Interviewer: A loop glutamate lies at the centre of this site on a putative pterin-4-alpha-carbinolamine dehydratase from Novosphingobium aromaticivorans.

The target is: MTVARLTDAERDALLAELPEWALREDGLAIVRTFRFADFSQAWGFMNRVALHAEKTDHHPEWFNVYNRVEVTLTTHDADGLSARDADMARAMESFL

The starting antibody Fv is: VH: QVQLQESGPGLVKPSQTLSLTCSFSGFSPNPLVRVHGWIRQPSGKGLEWLAYIIYNGGARYNPSLKSRLTISKDTSKNQVSLKITSVTAADTAVYFCARLKNASFAYWGQGTLVTVSS VL: DIQMTQSTSSLSASVGDRVTITCRASQRIDGELAWYQQKPGKAVKLLIYYASRLHSGVPSRFSGSGSGTDYTLTISSLQQEDFATYFCQQSYSRAWTFGQGTKLEIK

Modelled complex:
């Protein structure tokens, strides 16, 4: 089953909607670094995201050290960005 | 100001490994977005994409050459390297490194000529 | 793999002319296309990305258009510095490919 890539217009609209996210320079992912007051807040954020990711069957690529969480969103089956990445980015924004 | 400089051996003998290095500066302050790649051009011919590498070491390769290519990076030295094994005369070309943006080769080095000859 | 065909390998024109260079993909690429300019002894320059978007610092006389499989680069009023070889490149598939180039020469 093939997941549809975002069109050029949809990609532009997403980046305009979510200005804290950046396009990776190969055009296949969006990225954001989140910074929190401490590890407890970073971990709490990651746990809320993890539960949402399992519910929606779409998981981020991410890295955490202390208060910093580096997130990459991409859709393997689309070989690039899809609506699943957009929805996950919006969910992450809502958990802040 | 983005700057890229290729460094290579100039002359390589057939069957040996060709090693190239790209030194860069003036990159995006966001390391997660950074993508660097390699393109080559045989004399009087068109351009051929070879590979690119993303921030975490993930790589994409031209499928026709994948078995002979290895791209790597050294973040501490601001360098990206390419190796091509088992070279032949067909690998004689000018080799360019580039930085990507918007799925395009936005900034190019001047290129370095590599000749494969006995 | 997606083959990119530039049907004209060489094109002669005069300063002030309107010039159109074409590029055809062997499959639909949905606007995932870039145009490059190459001059001997100079770094290759990106002109257009995503089929129609002008790269920073590129003069407005350059424009790109097209969709699906058929794309064009247009130079609205040719200048002396525009004599060069022009390449298209698709980024739609996992195997990025270039057209063979179109050399623009002084008539």
């Amino acid at each position: 089953m093939t997941v549809a890539r975002l069109t050029d217009a949809e990609r532009d609209a997403l980046l305009a909607e979510l200005p804290e996210w950046a396009l990776r320079e190969d055009g296949l992912a969006i990225v954001r670094t989140f910074r929190f007051a401490d590890f407890s807040q970073a971990w709490g954020f990651m746990n809320r995201v993890a539960l949402h990711a399992e519910k929606t069957d779409h998981h981020p690529e991410w890295f955490n050290v202390y208060n910093r969480v580096e997130v990459t969103l991409t859709t393997h089956d689309a070989d690039g960005l899809s609506a699943r990445d957009a929805d996950m980015a919006r969910a992450m924004e809502s958990f802040l | 100001q983005v700057q890229l400089q290729e460094s290579g051996p100039g002359l390589v003998k057939p069957s040996q490994t060709l090693s190239l290095t790209c030194s860069f500066s003036g990159f995006s302050p966001n390391p997660l977005v950074r993508v660097h790649g390699w393109i080559r051009q045989p004399s009087g011919k068109g351009l051929e994409w070879l590979a690119y590498i993303i921030y975490n070491g993930g790589a994409r390769y031209n499928p026709s050459l994948k078995s002979r290519l290895t791209i790597s990076k050294d973040t501490s030295k601001n360098q990206v390297s390419l190796k091509i094994t088992s070279v032949t005369a067909a690998d004689t070309a000018v080799y360019f490194c580039a930085r990507l943006k918007n799925a395009s080769f936005a900034y190019w080095g001047q290129g370095t000529l590599v000749t494969v000859s006995s | 793999d997606i083959q990119m065909t530039q049907s004209t390998s060489s094109l002669s024109a005069s300063v002030g002319d309107r010039v159109t260079i074409t590029c055809r993909a062997s499959q639909r690429i949905d606007g995932e296309l870039a145009w490059y300019q190459q001059k001997p002894g100079k770094a290759v320059k990106l002109l257009i990305y995503y089929a129609s978007r002008l790269h920073s610092g590129v003069p407005s006389r350059f424009s790109g258009s097209g969709s699906g499989t058929d794309y064009t680069l247009t130079i609205s009023s040719l200048q002396q510095e525009d004599f060069a070889t022009y390449f298209c490149q698709q980024s739609y598939s996992r195997a990025w490919t270039f057209g063979q180039g179109t050399k623009l020469e002084i008539k």

How do they meet?

Designer: All structures and outcomes here are computational estimates, not measurements. Numbering each chain sequentially, that glutamate is target Glu25. It forms a salt bridge with VH Arg99 and backbone hydrogen bonds with VH Val33, Asn102 and Ala103. Each step modifies the best design so far, the template.

Interviewer: What does VL p.Tyr92Arg do in CDR-L3?

Designer: Predicted affinity increases, and this becomes the template. The backbone hydrogen bond to target Arg5 survives, although two positive charges are now close. VL Glu32 switches its salt bridge from target Arg11 to Arg5, possibly offsetting that repulsion.

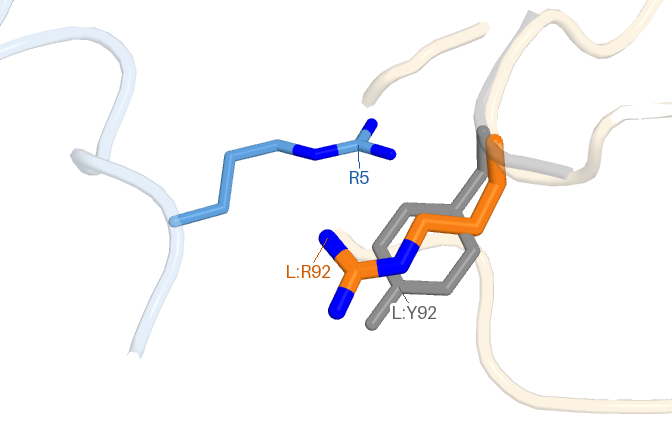
VL p.Tyr92Arg beside target Arg5, with the old side chain gray, the new orange and the target blue. Dashes in these pictures mark polar contacts in a single prediction; a bond that most other predictions lack is treated as absent in the text.

Interviewer: And nearby VL p.Arg94His?

Designer: Predicted affinity holds steady, so the template stays. Histidine gives up packing and a salt bridge with target Asp79, suggesting both are dispensable.

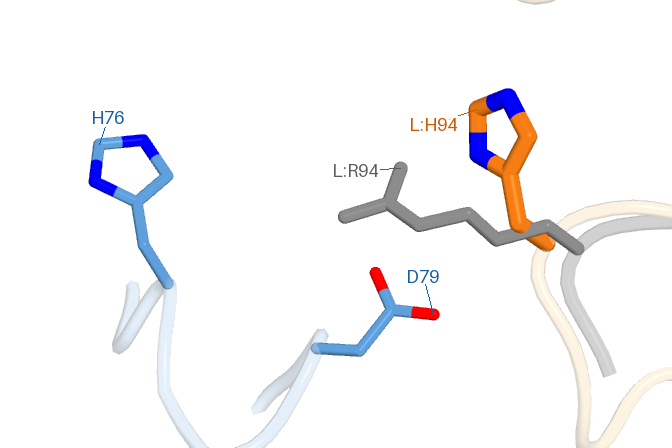
VL p.Arg94His with target His76 and Asp79.

Interviewer: What about VH p.Asn30Ser + p.Arg34Glu + p.Ile54Ala?

Designer: The calculation strongly disfavors it. In the template, VH Ile54 in CDR-H2 rests against target Arg24, while the two CDR-H1 residues only graze the target. No reliable pose emerges to explain the loss.

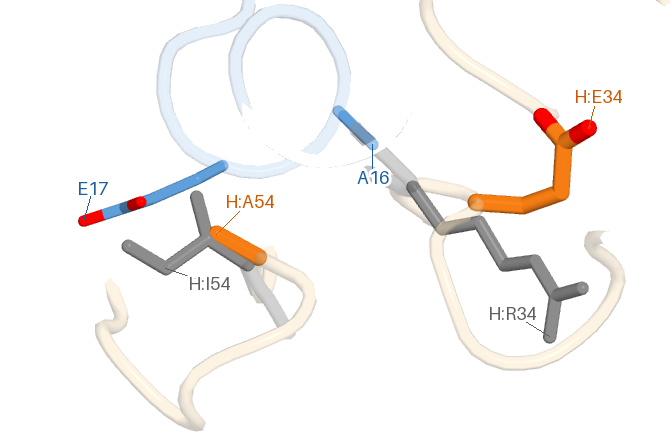
VH p.Ile54Ala + p.Arg34Glu, template superimposed, with target Ala16 and Glu17.

Interviewer: VH p.Ile54Asp + p.Leu100Ile, with VL p.Arg53Lys + p.Arg92Tyr?

Designer: That is a poorer predicted binder. Aspartate gains a salt bridge to target Arg24, but isoleucine loses leucine's packing against target Glu25 and Asp26. Hydrogen bonds to both disappear, as do VL salt bridges to target Arg5 and Asp12. Together, these losses may outweigh the gain.

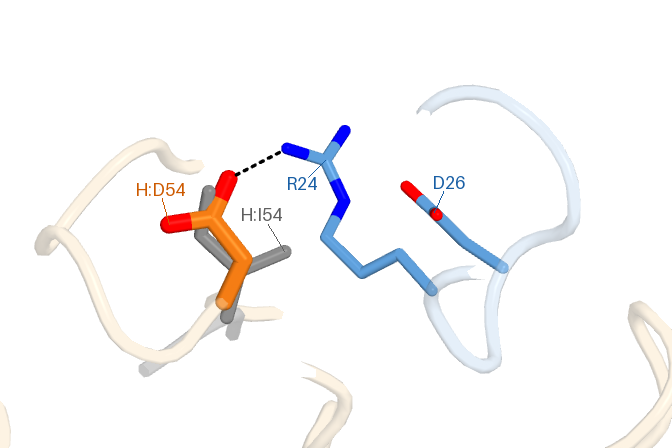
VH p.Ile54Asp with target Arg24 and Asp26.

Interviewer: VH p.Gly58Asp alone?

Designer: The calculation is indifferent. Neither residue makes lasting contact with the target from this CDR-H2 position.

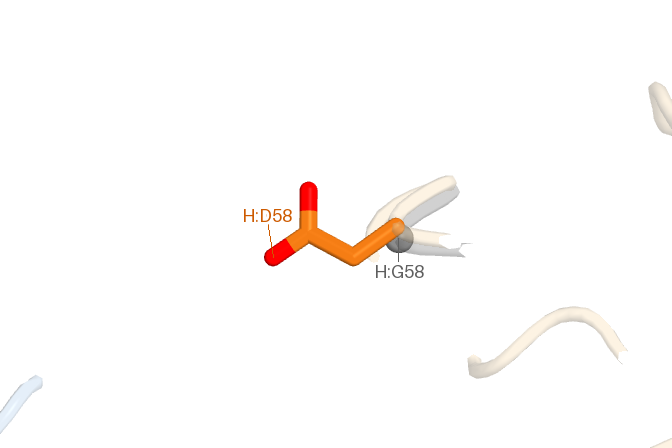
VH p.Gly58Asp, with no target residue close enough to draw.

Interviewer: How about VH p.Leu100Arg + p.Ala103Asn, with VL p.Arg92Tyr?

Designer: Predicted affinity decreases sharply, and the pose is uncertain. Both original CDR-H3 residues engage target Glu25, so larger, polar replacements may fit badly, though neither substitution is isolated.

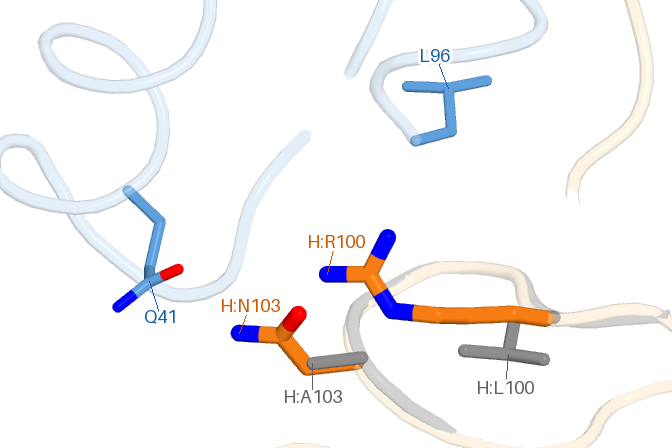
VH p.Leu100Arg + p.Ala103Asn, template superimposed, with target Gln41 and Leu96.

Interviewer: VH p.Arg34Tyr + p.Tyr52Asn + p.Ile54Gln?

Designer: A far poorer predicted binder, without a dependable pose. The template's VH Tyr52 offers target Asp26 both packing and a hydrogen bond. Shorter asparagine may not reach, but the other substitutions could also be responsible.

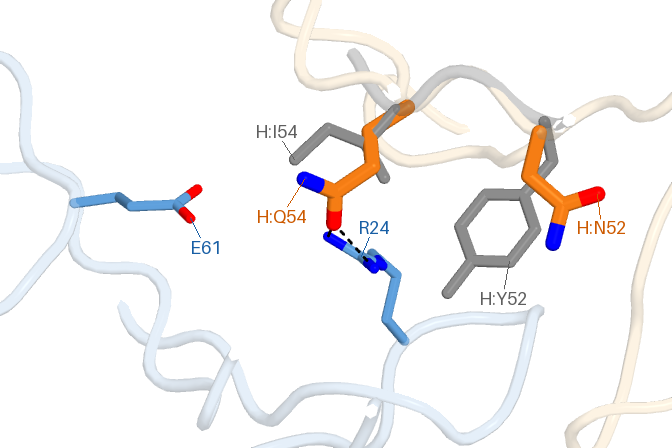
VH p.Ile54Gln + p.Tyr52Asn, template superimposed, with target Arg24 and Glu61.

Interviewer: What comes of VH p.Tyr52Ile with VL p.Tyr50Glu + p.Ser91Glu + p.Arg92Gln?

Designer: Predicted affinity is about the same. VH Ile52 loses the hydrogen bond to target Asp26. In CDR-L2, VL Glu50 trades packing against target Arg11 for a salt bridge, but approaches negative target Asp8. VL Glu91 makes no lasting contact, and VL Gln92 keeps the backbone bond. Gains and losses may cancel.

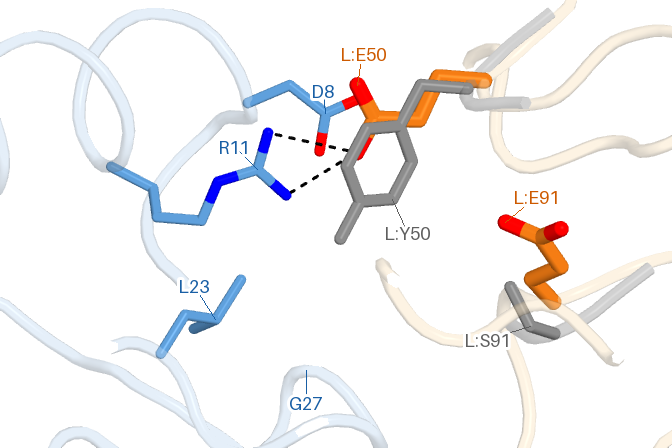
VL p.Tyr50Glu + p.Ser91Glu with target Asp8, Arg11, Leu23 and Gly27.

Interviewer: VH p.Ile54Arg, with VL p.Arg53Lys + p.Arg92Tyr?

Designer: The calculation shows no clear preference. VH Arg54 pairs with target Asp26 but sits near positive target Arg24, a plausible trade-off. VL Lys53 preserves the salt bridge to target Asp12, while VL Tyr92 only brushes target Arg5.

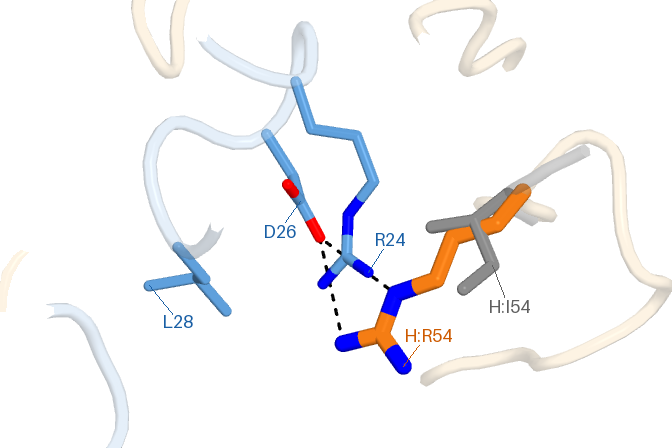
VH p.Ile54Arg with target Arg24, Asp26 and Leu28.

Interviewer: And VH p.Val33His + p.Val35Tyr + p.Lys101Tyr + p.Ala103Tyr?

Designer: Predicted affinity decreases steeply. All four original residues border target Glu25, three hydrogen-bonding to it through their backbones. Bulky rings may crowd that space, though there is no trustworthy pose to confirm it.

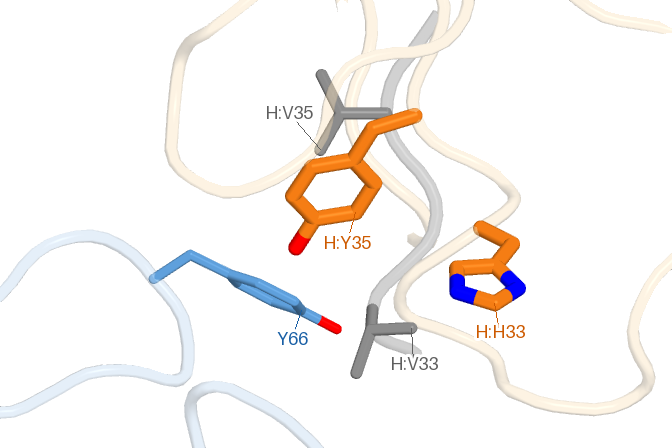
VH p.Val33His + p.Val35Tyr, template superimposed, with target Tyr66.

Interviewer: VL p.Arg92Trp by itself?

Designer: It is a comparable predicted binder, so arginine stays. Tryptophan keeps the backbone bond and lies against target Arg5. VL Glu32 returns to target Arg11, and VH Arg60 loses its salt bridge to target Asp79, perhaps cancelling the added packing.

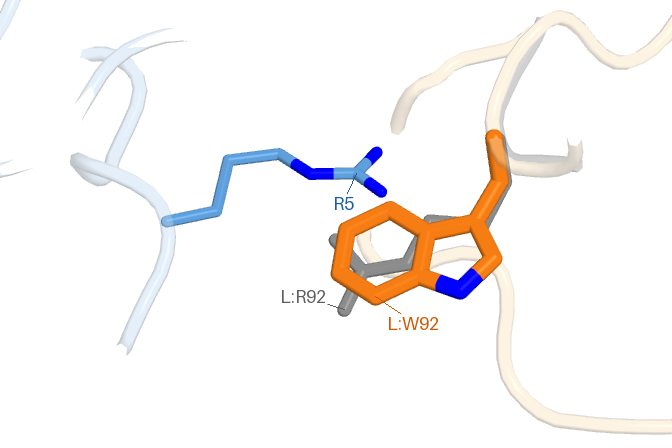
VL p.Arg92Trp beside target Arg5.

Interviewer: VH p.Arg34Met, with VL p.Glu32Asp + p.Arg53Lys + p.Arg92Tyr?

Designer: The calculation heavily disfavors this step and cannot place the antibody reliably. The template's three VL residues engage target Arg5 or Asp12. Shortening two charged side chains might strain their salt bridges, but the cause is unresolved.

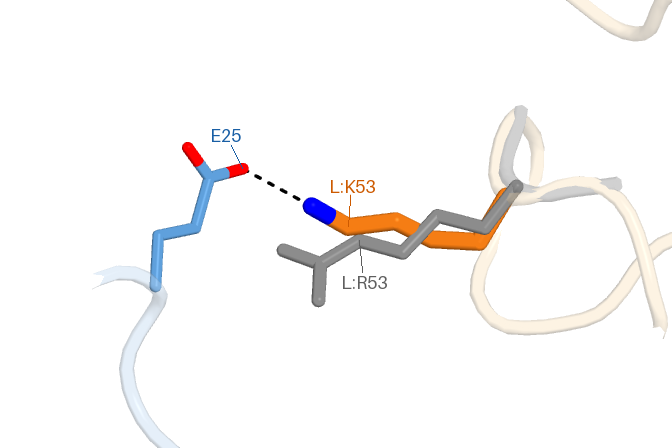
VL p.Arg53Lys, template superimposed, with target Glu25.

Interviewer: What about VH p.Ile54Tyr + p.Gly58Asn, with VL p.Glu32Tyr + p.Arg94Lys?

Designer: Predicted affinity decreases. VH Tyr54 hydrogen-bonds to target Arg24 and Asp26, but VH Tyr52 loses its bond to the latter. The VL substitutions give up salt bridges to target Arg5 and Asp79 while still packing there. The new bonds apparently fail to compensate.

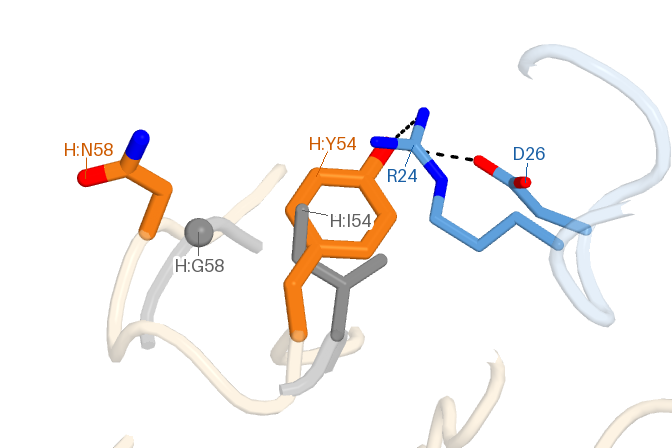
VH p.Ile54Tyr + p.Gly58Asn with target Arg24 and Asp26.

Interviewer: VH p.Arg34Ser + p.Ile54Thr, with VL p.Glu32Tyr?

Designer: This is a better predicted binder and becomes the template. Smaller VH Thr54 still rests against target Arg24, now joined by VH Val35. VH Ser34 only skims target Glu25, as arginine does. In CDR-L1, VL Tyr32 exchanges the salt bridge for glancing contacts around target Arg5 and Asp8. The contacts don't clearly explain the gain.

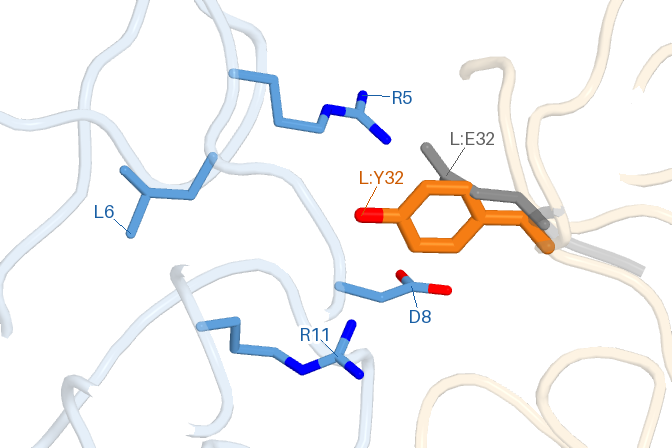
VL p.Glu32Tyr with target Arg5, Leu6, Asp8 and Arg11.

Interviewer: VH p.Ser34Glu + p.Thr54Ala + p.Gly58Asp, with VL p.Arg94Gly?

Designer: The calculation favors it, and all four carry forward. VH Asp58 now forms a salt bridge with target Arg24, despite nearby target Glu61; perhaps VH Ala54 makes room while keeping its own packing. VH Asn56 gains a hydrogen bond to target Glu61, and VL Tyr32 one to target Asp8. VH Glu34 and VL Gly94 make little contact. No substitution can take sole credit.

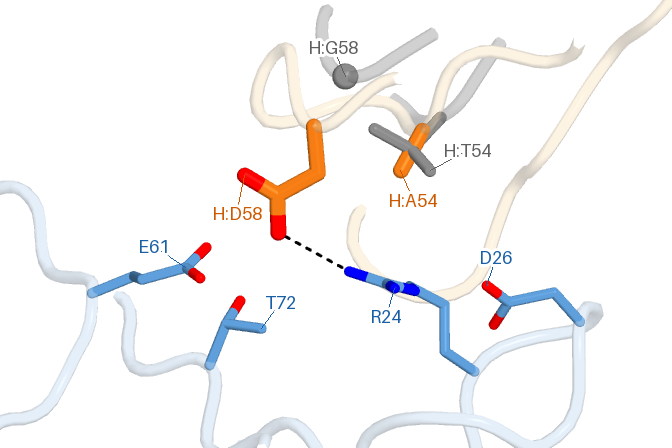
VH p.Gly58Asp + p.Thr54Ala with target Arg24, Asp26, Glu61 and Thr72.

Interviewer: Which design is best overall?

Designer: That one, a far better predicted binder than the start, with a confidently modelled interface. It carries VH p.Arg34Glu + p.Ile54Ala + p.Gly58Asp and VL p.Glu32Tyr + p.Tyr92Arg + p.Arg94Gly.

Its sequence is: VH: QVQLQESGPGLVKPSQTLSLTCSFSGFSPNPLVEVHGWIRQPSGKGLEWLAYIAYNGDARYNPSLKSRLTISKDTSKNQVSLKITSVTAADTAVYFCARLKNASFAYWGQGTLVTVSS VL: DIQMTQSTSSLSASVGDRVTITCRASQRIDGYLAWYQQKPGKAVKLLIYYASRLHSGVPSRFSGSGSGTDYTLTISSLQQEDFATYFCQQSRSGAWTFGQGTKLEIK

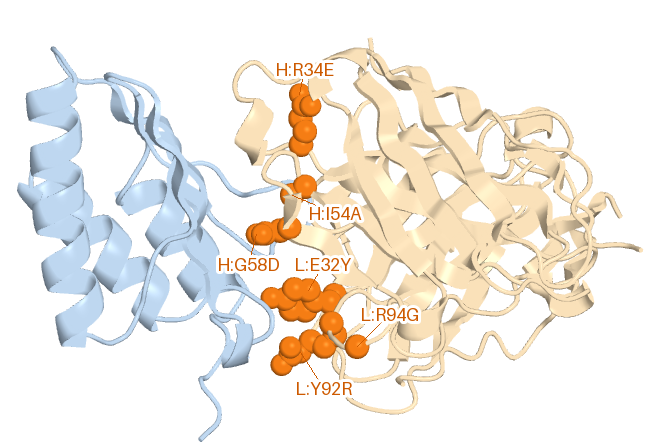
The whole final complex, target pale blue and binder pale orange, with side chains differing from the start as orange spheres.

Interviewer: What does this target want from a binder?

Designer: The predictions favor preserving the hold on target Glu25 and Asp26: compact VH Val33, Val35 and Ala103, packing from VH Leu100 and Tyr52, and positive VH Arg99. Beside target Arg24, they favor small VH Ala54 together with acidic VH Asp58. VL Arg92 offers its backbone to target Arg5, and aromatic VL Tyr32 meets target Asp8. Positive VH Arg60 pairs with target Asp79, while VL position 94 appears to need no charge.

They disfavor combinations that put bulky residues around target Glu25 or replace VH Leu100. Context matters too: VH Glu34 and Ala54 appear in both a strongly disfavored design and the best one, so the predictions support them only alongside suitable partners.